# Side-chain changes in a nanobody designed against a bacterial FHA domain-containing protein

## The target and its site

The target is a bacterial FHA domain-containing protein, of which the sequence used here may be one domain. The site combines an acidic helical face with a neighbouring strand and loops. All structures and binding effects described here come from computation rather than measurement.

Target: MEIIAYVRSVNGVEIEVAAERWAHVVEAHDYMSGNLDMVLETVAEPDFVARGRRGELLAVRLFEKTNISRKHCVVVYREEEKRGFVITAFMTSRADKIRRRGIVWERKN

Starting nanobody: QVQLQESGGGLVQAGGSLRLSCAVSGITFSEASMYWYRQAPGKQRELVAIITNRGLTFYADSAKGRFTISRDNTKNTVYLQMDNLKPEDTAVYYCNAQAGGSSYWGQGTQVTVSS

This is the structural model for those sequences.
Amino acid sequence: MEIIAYVRSVNGVEIEVAAERWAHVVEAHDYMSGNLDMVLETVAEPDFVARGRRGELLAVRLFEKTNISRKHCVVVYREEEKRGFVITAFMTSRADKIRRRGIVWERKN
Amino acid sequence: QVQLQESGGGLVQAGGSLRLSCAVSGITFSEASMYWYRQAPGKQRELVAIITNRGLTFYADSAKGRFTISRDNTKNTVYLQMDNLKPEDTAVYYCNAQAGGSSYWGQGTQVTVSS
């Protein structure tokens, strides 16, 4: 398995981006092509992190300008003790729905 | 017309250092995220480093601790400082800009590390 990038999460866990997972992200959400930096930035410096249904985490960050419009980036990832990995990523206009899943971390202003 | 021009490649002995530069014109450089990739003969192009428009940096495992990406927005230039070079670092190094949903590539600069 080839790892194309690493990023440290808000919990200090090293999160891997596998080449296969990145290909999946772009296949499922073609507008994510060329936005690997957005994914890495979202994991490193989210606005908030929400809990997923099966123990995954959702890092969410607002981007005032994207290749589409003003959007939040959402990165779905899993932490396993000392390592983690990105599952998928996408953009949304409905970050409010993700926020209601239960916040486990939030940026202080 | 967008132009990305890499420079600073060359032949260096193992353990040596090189600094690559990529001068960018034709886009708003301060809003672009900048990438370095490399491609060795017979291998696929691989990510080396990223610097975002906000200055956040990310590195591939092979580059961590040895390479440093930086940018100078007053000169519209991104840099890759490569230290403790190894023969395995031999490749053509490409600069890539991601701006406004578009991807722009330089022609590449050859880095050759001899043992």
């Amino acid at each position: 398995m080839e790892i194309i990038a690493y990023v440290r999460s808000v919990n200090g866990v090293e999160i891997e981006v596998a080449a296969e997972r990145w290909a999946h992200v772009v296949e499922a959400h073609d507008y994510m092509s060329g936005n690997l930096d957005m994914v890495l930035e979202t994991v490193a410096e989210p606005d908030f992190v929400a809990r997923g249904r099966r123990g995954e985490l959702l890092a969410v960050r607002l981007f005032e300008k994207t290749n589409i419009s003003r959007k939040h980036c959402v990165v779905v990832y899993r932490e396993e003790e000392k390592r983690g990995f990105v599952i998928t990523a996408f953009m949304t206009s409905r970050a409010d729905k993700i926020r209601r899943r239960g916040i486990v971390w939030e940026r202080k202003n | 017309q967008v132009q990305l021009q890499e420079s600073g490649g060359g032949l260096v002995q193992a353990g040596g250092s090189l600094r690559l530069s990529c001068a960018v014109s034709g886009i708003t450089f301060s809003e672009a995220s900048m990438y370095w990739y490399r491609q060795a003969p017979g291998k696929q192009r691989e990510l080396v480093a990223i610097i975002t428009n906000r200055g956040l940096t990310f590195y591939a495992d092979s580059a961590k601790g040895r390479f440093t990406i930086s940018r100078d927005n007053t000169k519209n230039t991104v840099y890759l400082q490569m230290d403790n070079l190894k023969p395995e670092d031999t490749a053509v190094y490409y600069c890539n800009a991601q701006a406004g949903g578009s991807s722009y590539w330089g022609q590449g600069t050859q880095v050759t590390v001899s043992s």

Numbering runs sequentially along each chain, without an antibody numbering scheme. At the start, the binder's CDR1 meets target D37 and K65, its CDR2 lies along the helix from L36 to E45, its CDR3 touches G34, and its framework reaches Y6. Each round alters the best design so far, the incumbent, and is compared with it.

## Round 1: L56Y

With L56Y, predicted binding is much weaker. The binder's CDR2 leucine rests against target E41 and E45, whereas the tyrosine variant cannot be placed reliably on the target. The ring may be too bulky for this spot.

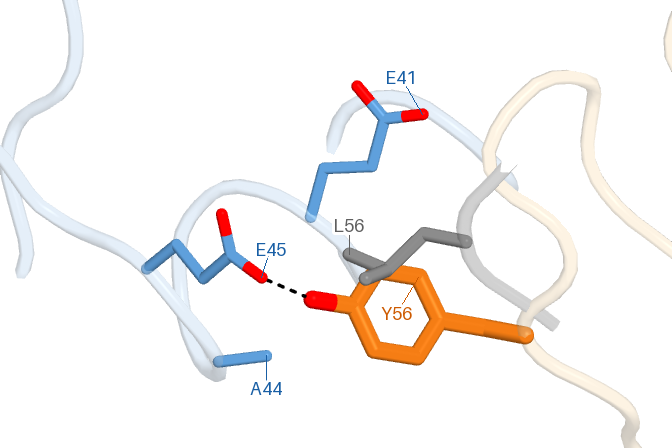
Binder change L56Y beside target E41, A44 and E45, with the old side chain gray, the new one orange and target residues blue. Here and below, any dashes link polar atoms that lie close in one sampled model; a bond that most other predictions lack is treated as absent in the text.

## Round 2: L56A+G101E

L56A+G101E comes out far behind in the prediction. No dependable binding arrangement emerges. Alanine removes most of the side chain that meets target E41 and E45, while glutamate adds charge where a CDR3 glycine grazes target N67. Either change could be responsible.

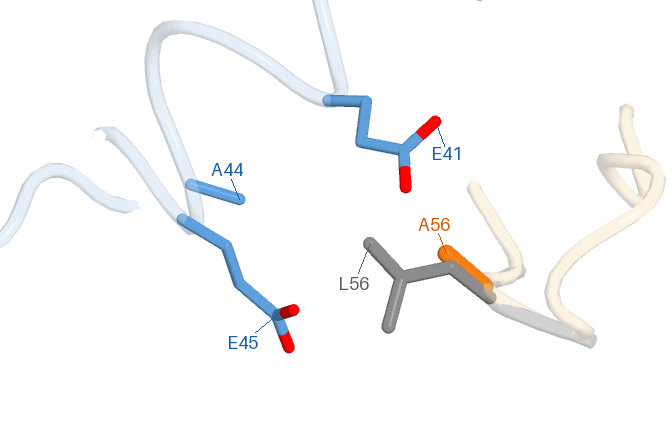
L56A, laid onto the earlier design's pose, with target E41, A44 and E45.

## Round 3: T57A+G100L

T57A+G100L is predicted to bind better and becomes the incumbent. Binder position 57 has no lasting target contact before or after. In CDR3, G100 only brushes target N67, but leucine lies against K65 and T66, and binder F58 also gains contact with target E41. The added nonpolar surface is a plausible explanation, although neither change is tried alone.

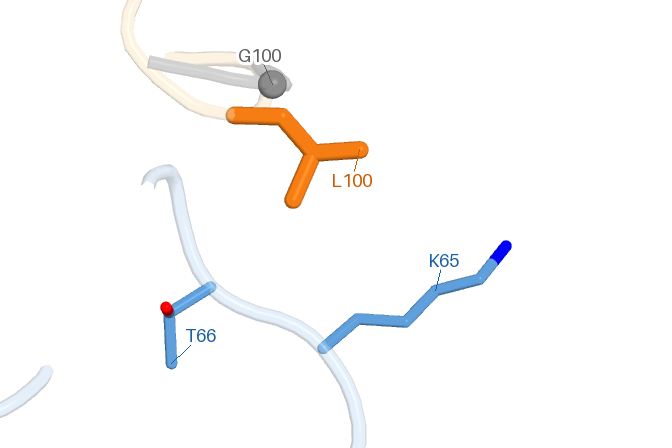
G100L with target K65 and T66.

## Round 4: Y59R

Y59R comes out ahead in the prediction and is carried forward. The CDR2 tyrosine scarcely reaches target A5 and Y6, while arginine forms a backbone-to-backbone hydrogen bond with Y6. Binder D61 also gains a hydrogen bond to Y6, and binder K64 loses its salt bridge to target E14. Since residue 59 bonds through its main chain, the side chain probably helps indirectly.

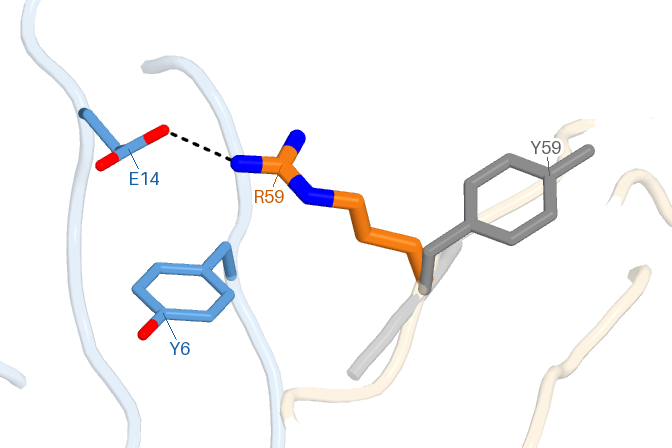
Y59R with target Y6 and E14.

## Round 5: I50L

Predicted binding is weaker with I50L. The CDR2 isoleucine sits against target L36 and D37, and leucine keeps both while adding L40. The contacts do not explain the setback, though the position of the side-chain branch may matter.

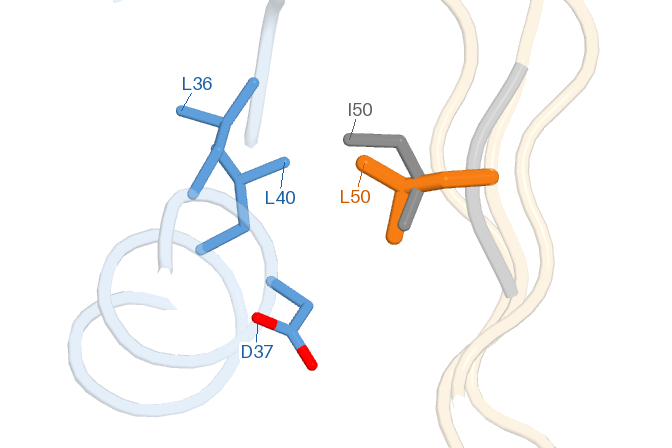
I50L with target L36, D37 and L40.

## Round 6: L56I

L56I falls behind in the prediction. Isoleucine retains target E41 but loses E45, and the salt bridge from binder E31 to target K65 disappears. Branching nearer the backbone appears to cover this part of the helix less well.

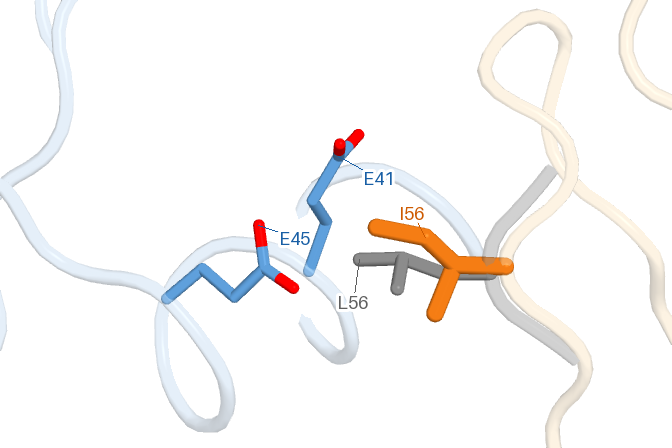
L56I with target E41 and E45.

## Round 7: Y35E+R59K

The pair Y35E+R59K is predicted to bind far worse. In CDR1, Y35 lies against target D37 and hydrogen-bonds to both its side chain and backbone, whereas glutamate merely brings a like charge close. Lysine at binder position 59 loses the backbone bond to target Y6 and only skims A5 and Y6. Both changes may contribute.

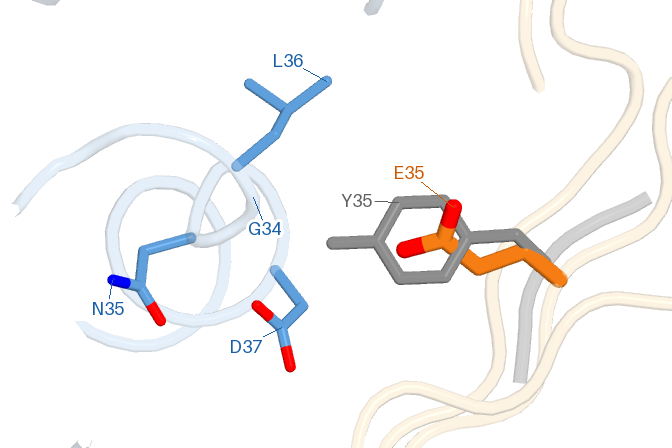
Y35E with target G34, N35, L36 and D37.

## Round 8: F58Y

F58Y leaves predicted binding much weaker. The CDR2 phenylalanine touches target V7, L40, E41 and A44, but tyrosine keeps only V7 and L40. The binder also loses its E31 salt bridge and its I50 contact with target D37, and its E46 approaches the like-charged target E2. A hydroxyl seems hard to accommodate in this largely nonpolar patch, and may shift the whole binder.

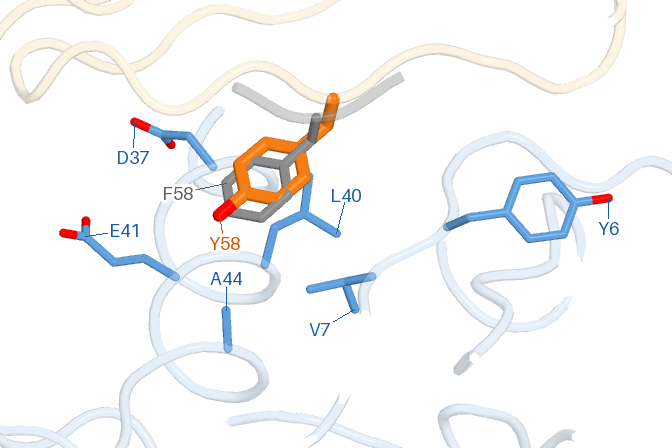
F58Y with target Y6, V7, D37, L40, E41 and A44.

## Round 9: Y35N

Y35N is predicted to bind worse. The tyrosine's bonds to target D37 vanish, and the binder's asparagine holds no consistent target contact. An amide can donate hydrogen bonds, but this one is probably too short to reach.

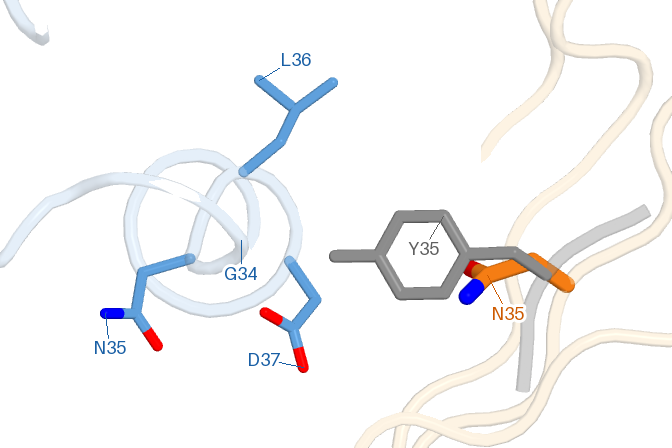
Y35N with target G34, N35, L36 and D37.

## Round 10: R54S

In the prediction, R54S comes out behind. The CDR2 arginine forms a salt bridge with target E41, and serine substitutes a neutral hydrogen bond. Pairing with the acidic helix apparently outweighs the arginine's unfavorable closeness to target R61.

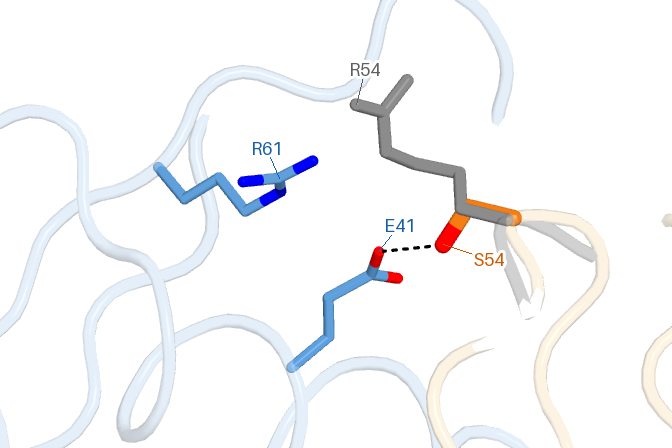
R54S with target E41 and R61.

## Round 11: Y35D

Predicted binding is far weaker for Y35D. The variant has no trustworthy placement on the target. Aspartate removes the ring and hydroxyl that engage target D37 and would set one acid near another, which may be why it fares worse than the similarly sized asparagine.

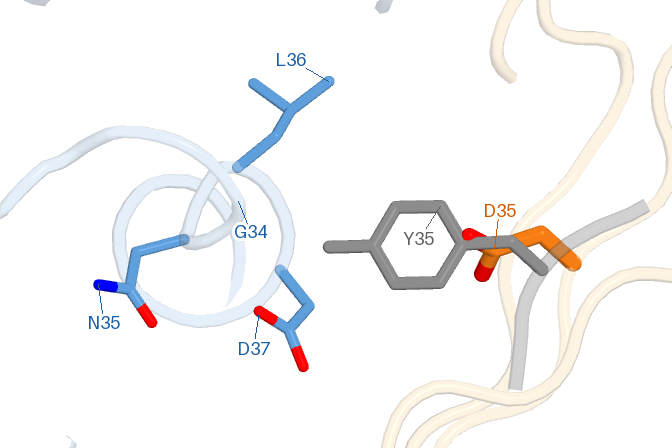
Y35D with target G34, N35, L36 and D37.

## Round 12: G101P

The G101P variant is predicted to bind worse. The glycine's faint contact with target N67 is lost, although binder L100 now reaches that residue. So small an exchange explains little, and proline may instead restrict the CDR3 backbone.

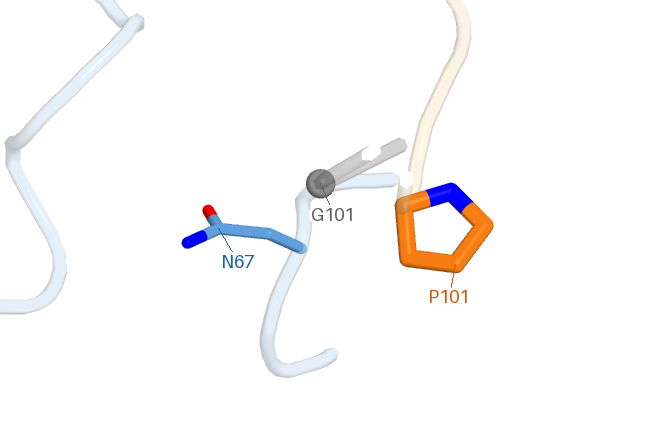
G101P with target N67.

## Round 13: L56E

L56E comes out well behind in the prediction. A carboxylate near target E41 replaces the leucine's contacts with E41 and E45. Binder T52 gains a hydrogen bond to E41, but this apparently cannot offset the lost packing and likely repulsion.

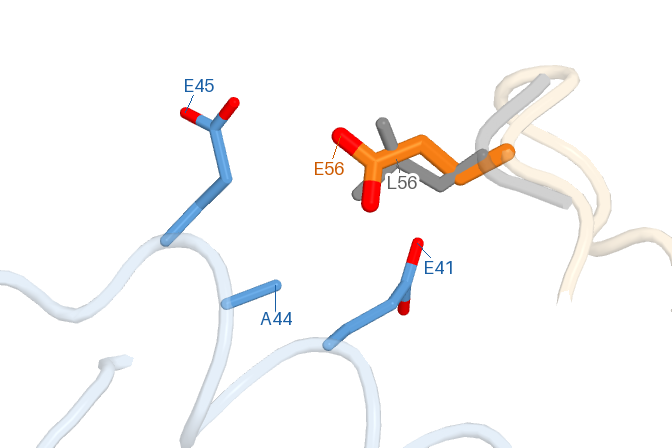
L56E with target E41, A44 and E45.

## Round 14: R59E

With R59E, predicted binding is weaker. The backbone bond to target Y6 goes, as does the contact of binder F58 with target E41, while binder K64 regains target E14. This largely reverses the exchange in round 4, suggesting that the arrangement around Y6 is worth more than that salt bridge.

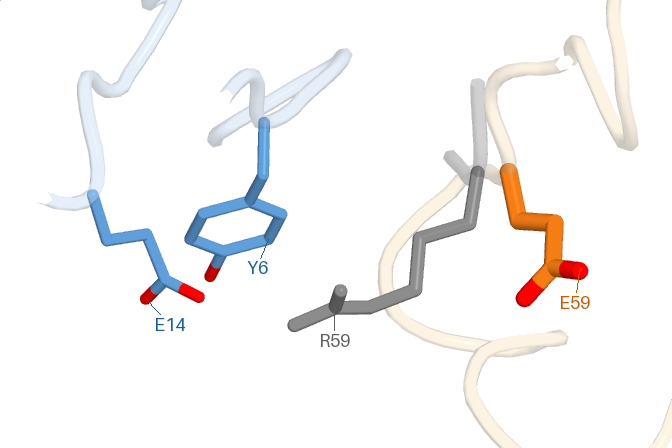
R59E with target Y6 and E14.

## Round 15: S33A

S33A gives stronger predicted binding and becomes the incumbent. The CDR1 serine's hydrogen bond to target D37 is lost, but alanine still rests against that residue, and binder Y35 gains a hydrogen bond to the backbone of target L36. Removing the hydroxyl may let the tyrosine settle into a better position.

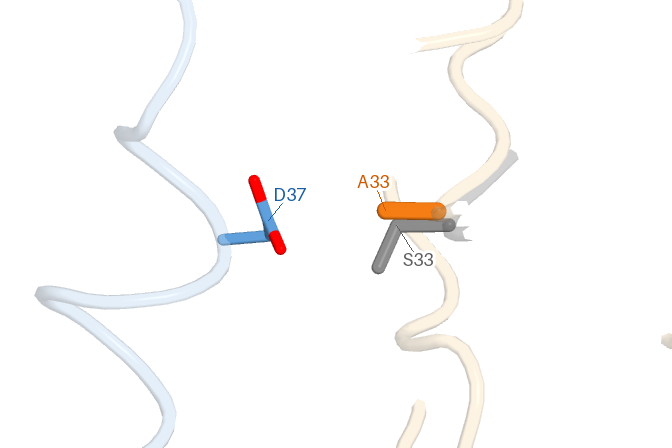
S33A with target D37.

## Round 16: R54N+F58M

R54N+F58M is predicted to bind much worse. Asparagine replaces the arginine's salt bridges, here to both target E41 and E45, with hydrogen bonds. Methionine keeps target V7 and L40 but loses E41 and A44. Binder Y35, T52 and L56 also lose their respective contacts with target L36, E41 and E45. The fit to the helix seems to loosen broadly, and the two changes cannot be separated.

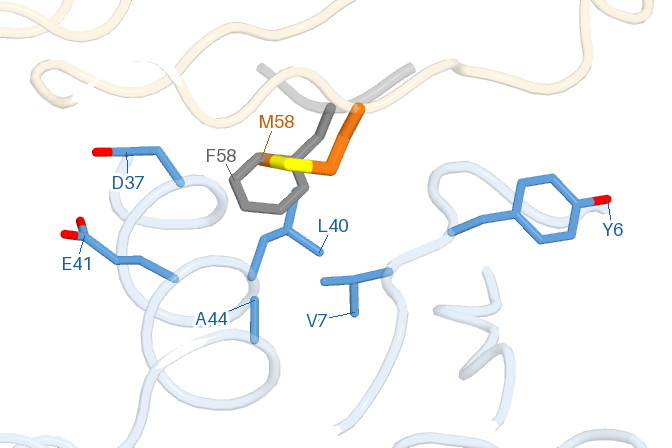
F58M with target Y6, V7, D37, L40, E41 and A44.

## Round 17: I50V

I50V leaves predicted binding about the same, so the incumbent stays. Valine keeps target D37 and exchanges L36 for L40. Like isoleucine and unlike leucine, it branches at the β-carbon, which may be the shape this position suits.

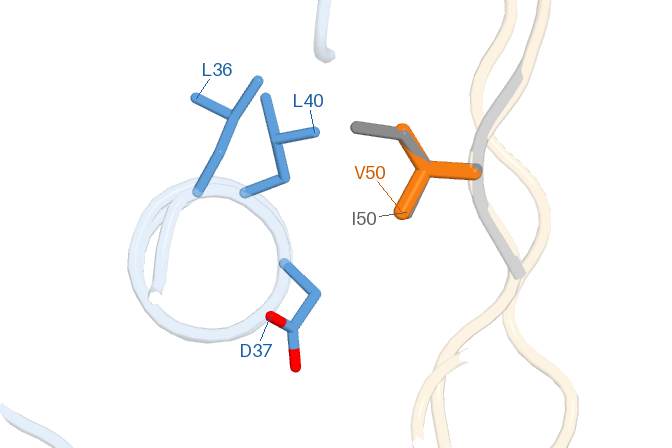
I50V with target L36, D37 and L40.

## Round 18: I50F

For I50F, predicted binding is much weaker. The variant finds no convincing position on the target. The space that isoleucine fills beside target L36 and D37 is probably too tight for an aromatic ring.

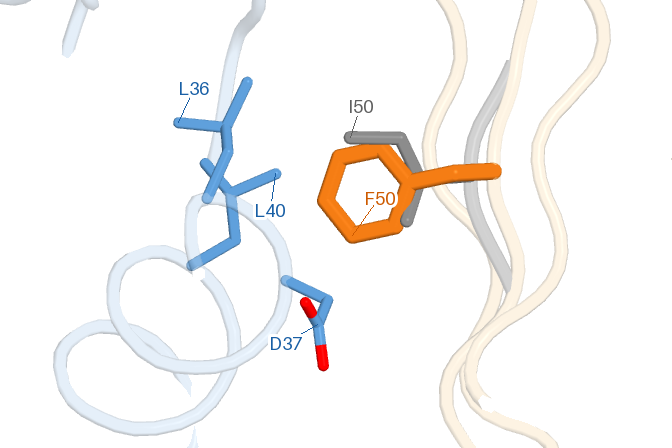
I50F, laid onto the earlier design's pose, with target L36, D37 and L40.

## The resulting design

The best design is that of round 15, which carries S33A+T57A+Y59R+G100L. It is predicted to bind far better than the starting nanobody, and its interface is modelled with confidence.

Final nanobody: QVQLQESGGGLVQAGGSLRLSCAVSGITFSEAAMYWYRQAPGKQRELVAIITNRGLAFRADSAKGRFTISRDNTKNTVYLQMDNLKPEDTAVYYCNAQALGSSYWGQGTQVTVSS

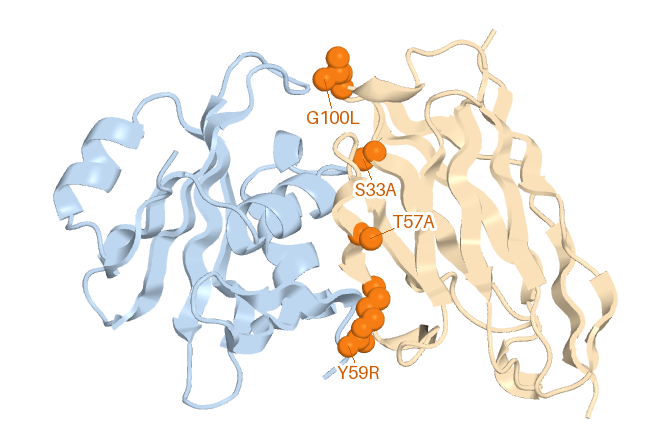
The final complex, with the target pale blue, the binder pale orange and side chains that differ from the start as orange spheres.

## What the target wants from a binder

The predictions favor a close fit along the target helix from L36 to E45. At binder position 35 they favor tyrosine, which reaches target D37 and the adjacent backbone, with alanine rather than serine at 33. Position 50 suits a β-branched aliphatic residue, isoleucine or valine. Target E41 and E45 are best met by arginine at 54 and leucine at 56, and the patch formed by target V7, L40 and A44 by phenylalanine at 58.

At the edges, the predictions favor arginine at binder position 59, although its backbone bond to target Y6 is not among the final contacts, where binder D61 holds that residue. Binder L100 and E31 engage the target's K65 loop, but neither is tested alone, and glycine remains the preferred residue at 101.

The predictions disfavor acids at binder positions 35, 56 and 59, short polar side chains at 35 and 54, aromatic rings at 50 and 56, and a hydroxyl on the ring at 58. Even swapping leucine and isoleucine at 50 or 56 weakens predicted binding, so side-chain shape appears to matter alongside polarity and charge.